The target is MqsR (motility quorum-sensing regulator), a toxin from an alphaproteobacterial toxin-antitoxin system.

Target sequence: MAPHNPLAKVRALAADEEACSFFSPVLEELRTRKLDTDDLRAIIQTELGEAHFSKSEPTRRHHPTTVSDYYSIWVDDCADWMFLKLLVTGADVLVVTSFKKDIDR

Starting minibinder: DELERETRRLIEEFRDDPELRKDLESLLNIVEIVRELREQVESASSERQREKFEEALEALEEEERAAYAVARRLVEERRAQ

All structures and binding effects described here were computed, not measured.

## Mutant 1: E19L and E55K

Checked in silico, E19L with E55K looked like a wash. On the binder's second helix, E19 gave up a salt bridge and backbone hydrogen bond to target R61. On its third helix, K55 only grazed target A91, where glutamate had rested. These contacts seemed dispensable, and the starting design remained the current lead.

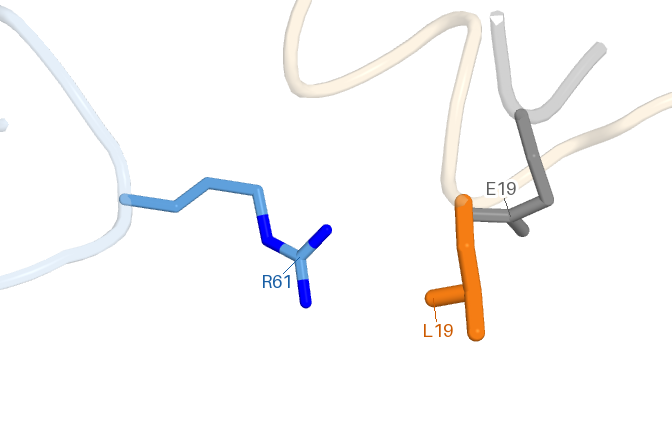
E19L beside target R61, with the old side chain gray, the new one orange and target residues blue. These views use one predicted model apiece and draw its polar contacts as dashes; some don't hold up in repeat predictions, and the text doesn't count them.

## Mutant 2: E39D and R48M

The predicted outcome of E39D with R48M was a loss of binding. Binder R48, on the third helix, had formed salt bridges with target D16 and E18, which neutral methionine could not replace. The shorter D39 also lost a faint contact with target S24. The missing charge pairing was the likelier cause, though neither mutation was tested alone.

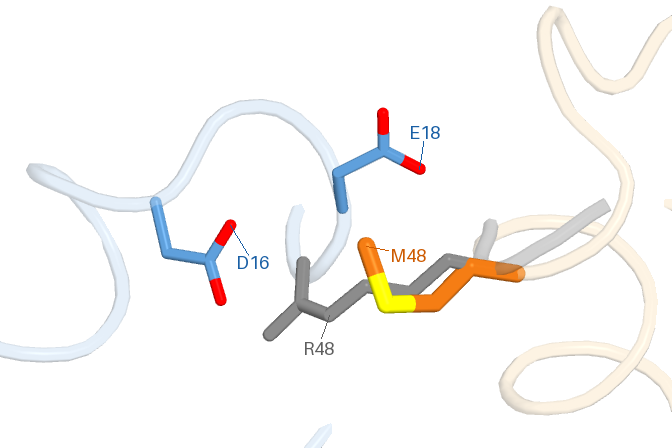
R48M with target D16 and E18.

## Mutant 3: R48Q and A56G

The short version for R48Q with A56G: likely worse binding. Glutamine also forfeited the salt bridges, while glycine removed the methyl group that binder A56 had set against target T89 and V93. Glycine tends to destabilize helices as well. New hydrogen bonds from binder Q49 and K52 apparently did not compensate.

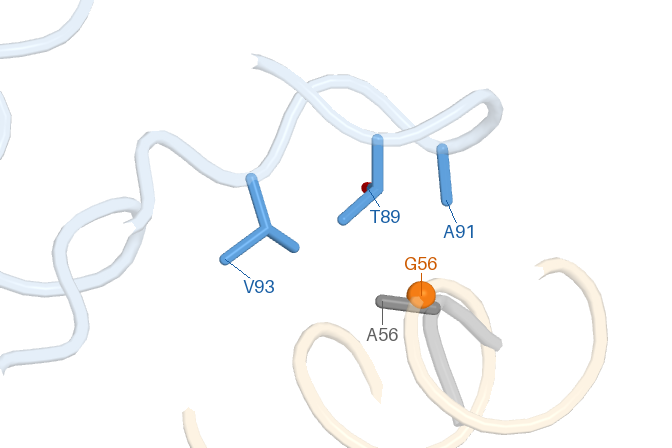
A56G with target T89, A91 and V93.

## Mutant 4: I30L and E55A

Introducing I30L and E55A gave a predicted improvement in binding. Binder L30 brushed target T59 and R60, where isoleucine had brushed only T59, and A55 had less contact with target A91. Binder S26 and N29 lost hydrogen bonds to the target backbone, so the contacts did not explain the gain. Both mutations were carried into the current lead.

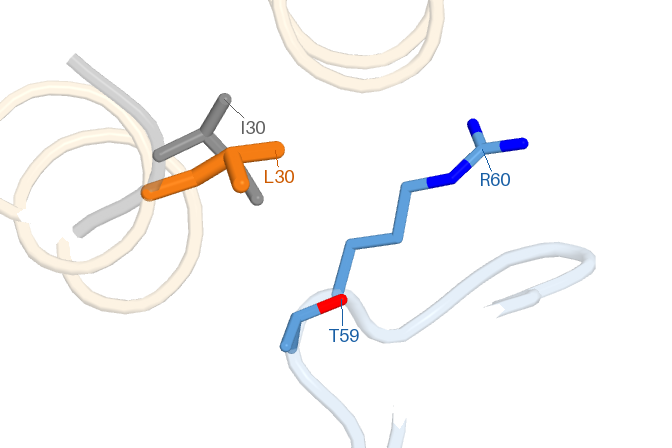
I30L with target T59 and R60.

## Mutant 5: K22Y and S46G

In silico, K22Y with S46G appeared to make little difference to binding. Tyrosine lay against target R61, as lysine had. Glycine, in the binder loop between the second and third helices, dropped the serine's hydrogen bond to target E18, suggesting that this bond was not essential.

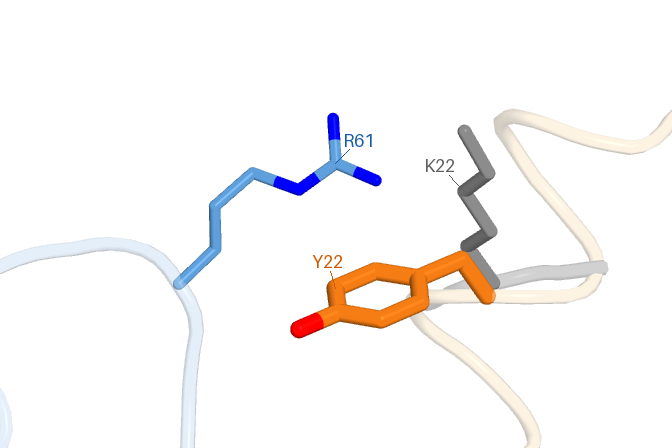
K22Y with target R61.

## Mutant 6: A59E

The computed outcome of A59E was a gain in binding. Alanine, on the third helix, had made no lasting contact. Glutamate reached target T89 and hydrogen-bonded to the backbone of G90 and A91, plausibly because a carboxylate suits the exposed amide groups of a loop. Binder L30 and L60 also settled against target R60 and T89, respectively. This mutant became the current lead.

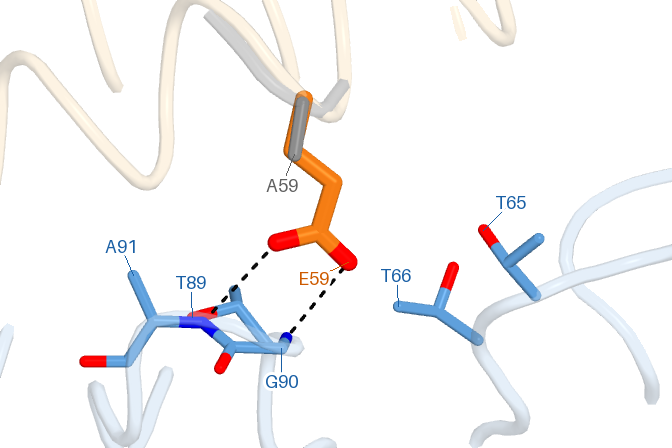
A59E with target T65, T66, T89, G90 and A91.

## Mutant 7: S26Q and E36R

For S26Q with E36R, the short version was likely much worse binding. Binder E36, on the second helix, had hydrogen-bonded to the side chain and backbone of target S24. Arginine lay against target F23 and P25 without those bonds. Their loss may have outweighed Q26's new contact with target R60 and hydrogen bond to the R61 backbone.

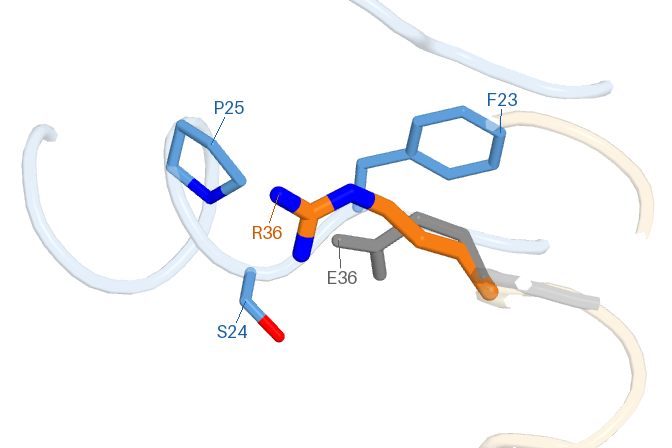
E36R with target F23, S24 and P25.

## Mutant 8: D23G and R48H

Introducing D23G and R48H brought a steep decline in predicted binding. Glycine abandoned binder D23's salt bridge to target R61 and hydrogen bond to H62. Histidine still touched target E18, but formed no salt bridge with it or D16. Losing charge pairs at both ends of the interface probably compounded the cost.

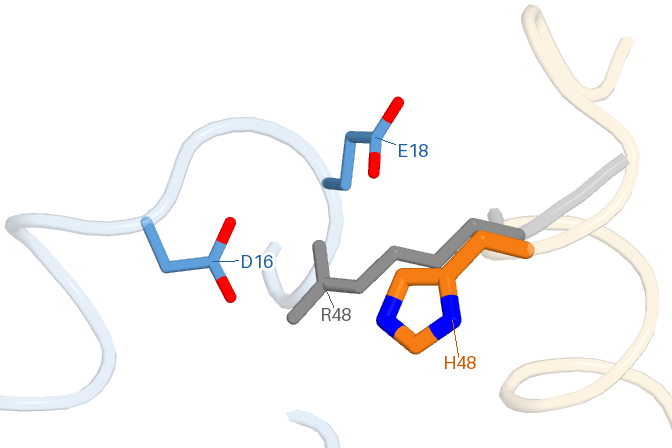
R48H with target D16 and E18.

## Mutant 9: E36R and A55E

Checked computationally, E36R with A55E looked like a downgrade. Binder E55 regained its contact with target A91. This time R36 hydrogen-bonded to target S24, but the bond to that residue's backbone was still missing. Arginine's side chain donates hydrogen bonds, so it seemed a poor substitute for an acceptor.

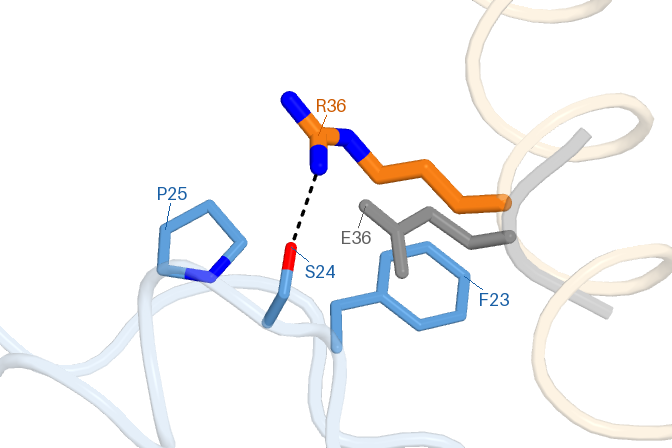
E36R with target F23, S24 and P25.

## Mutant 10: L37F and R48E

The modelled outcome of L37F with R48E was no real change in binding. Binder L37 had only skimmed the target's strands, whereas phenylalanine spread across S21, F23, V93 and V95. E48 lost the salt bridges and put a negative charge near target E18. The added, largely nonpolar contact may have offset that penalty, but neither mutation was kept.

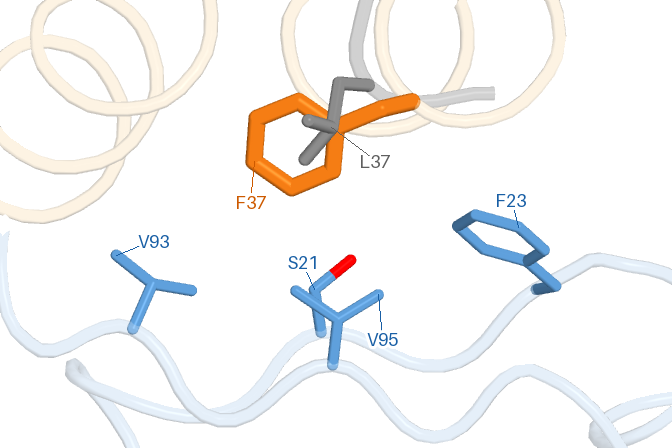
L37F with target S21, F23, V93 and V95.

## Mutant 11: A55L

The short version for A55L: likely no change in binding. Like alanine, leucine made only glancing contact with target A91, so its extra nonpolar surface apparently went unused.

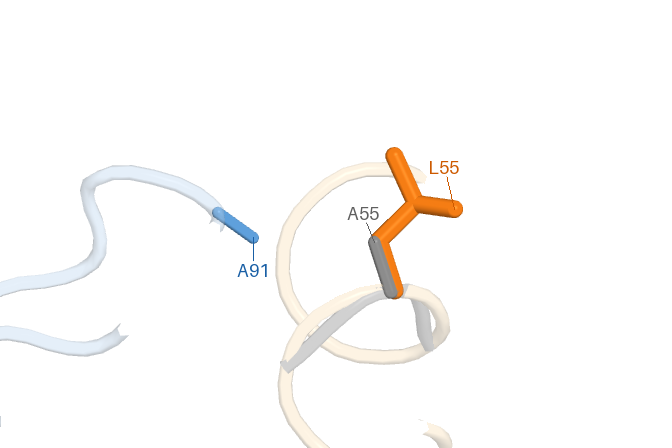
A55L with target A91.

## Mutant 12: E59R and A66L

With E59R and A66L introduced, predicted binding declined. Binder R59 still touched target G90 and A91 but no longer hydrogen-bonded to their backbone, consistent with that loop favoring an acceptor. Binder L66 remained, like alanine, at the fringe of target R60.

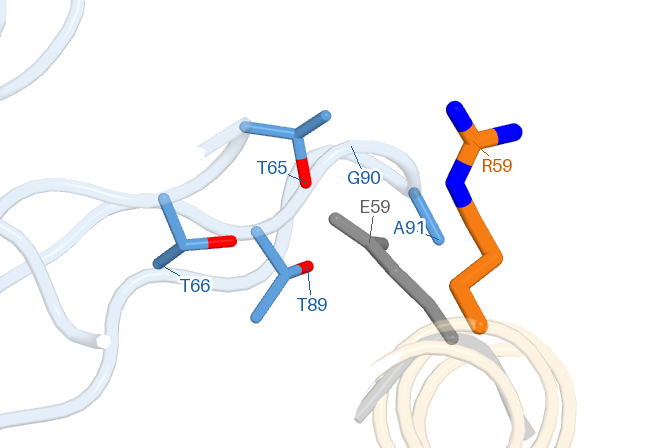
E59R with target T65, T66, T89, G90 and A91.

## Mutant 13: A56R

Checked in silico, A56R looked like a severe downgrade. The mutant could not be placed reliably on the target, so its contacts were uncertain. Binder A56 had sat against target T89 and V93, a spot probably too tight for a long, charged side chain.

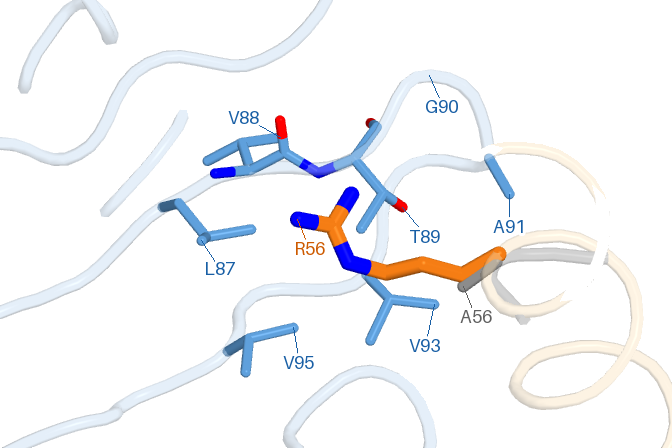
A56R laid onto the earlier design's pose, with target L87 through A91, V93 and V95.

## Mutant 14: E19Q and E36I

The predicted outcome of E19Q with E36I was a large loss of binding. Binder Q19 touched target R61 without a salt bridge, and I36 touched target F23 without hydrogen bonds to S24. Since removing E19's charge had been tolerated earlier, position 36 was the stronger suspect.

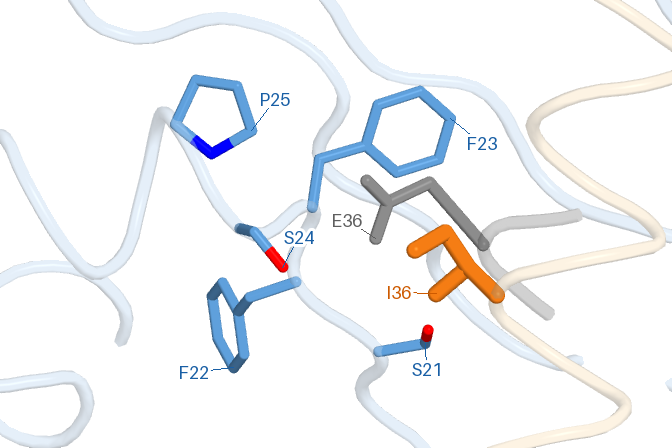
E36I with target S21 through P25.

## Mutant 15: S26L and K52L

For S26L with K52L, the short version was likely better binding. Binder S26 had hovered near the target's T59 to R61 loop, while leucine lay against E57 and R60, presumably along their nonpolar stems. L52 kept lysine's contact with target A19. Binder K22 gained a salt bridge to target E57, and binder Q40 a hydrogen bond to target S21. The credit could not be divided, and both mutations entered the current lead.

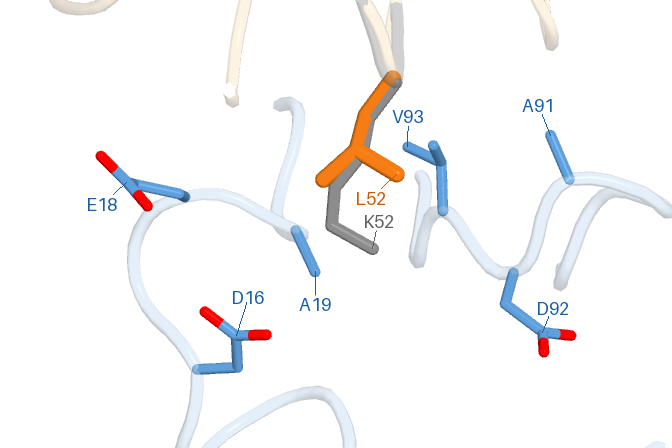
K52L with target D16, E18, A19 and A91 through V93.

## Mutant 16: D23L and E36D

Introducing D23L and E36D produced a sharp decline in predicted binding. Binder L23 lost the salt bridge to target R61 and found no stable contact. D36 preserved the hydrogen bonds to target S24 and the contact with F23. This pointed to position 23, although a cost from shortening E36 could not be excluded.

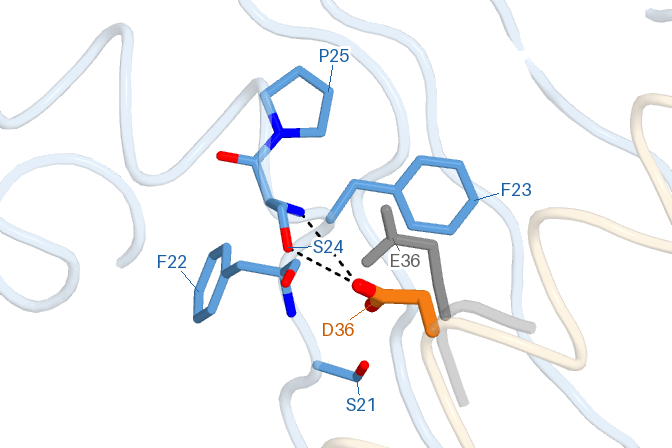
E36D with target S21 through P25.

## What the predictions favored

Mutant 15 was the best design overall, with a confidently modelled interface and far better predicted binding than the start. It carried S26L, I30L, K52L, E55A and A59E.

Final sequence: DELERETRRLIEEFRDDPELRKDLELLLNLVEIVRELREQVESASSERQRELFEAALEELEEEERAAYAVARRLVEERRAQ

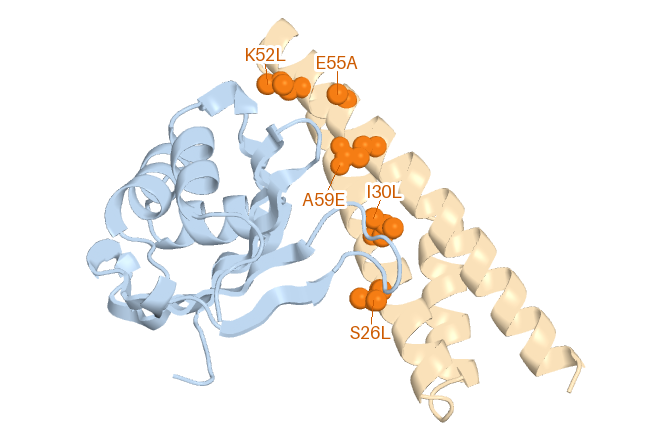
The final complex, with the target pale blue, the binder pale orange and side chains changed from the start as orange spheres.

The predictions favored acidic binder residues at three sites: D23 paired with target R61, E36 bonded to target S24, and E59 bonded to the backbone of target G90 and A91. Binder R48 complemented target D16 and E18, and its loss was tolerated only alongside L37F. The clearest evidence came from the single mutations, which supported glutamate at 59 and a small side chain, alanine, at 56.

Leucines at binder positions 26, 30 and 52 were favored, though only in paired mutations. Binder I33 and F53 supplied nonpolar contact with target F23 and V93, respectively, while Q40 and E63 added hydrogen bonds, but none of these was varied. Binder positions 19, 22, 46 and 55 appeared more forgiving. The predictions argued against removing the acid at 23, placing arginine or isoleucine at 36, reversing the charge at 59 and, especially, crowding position 56.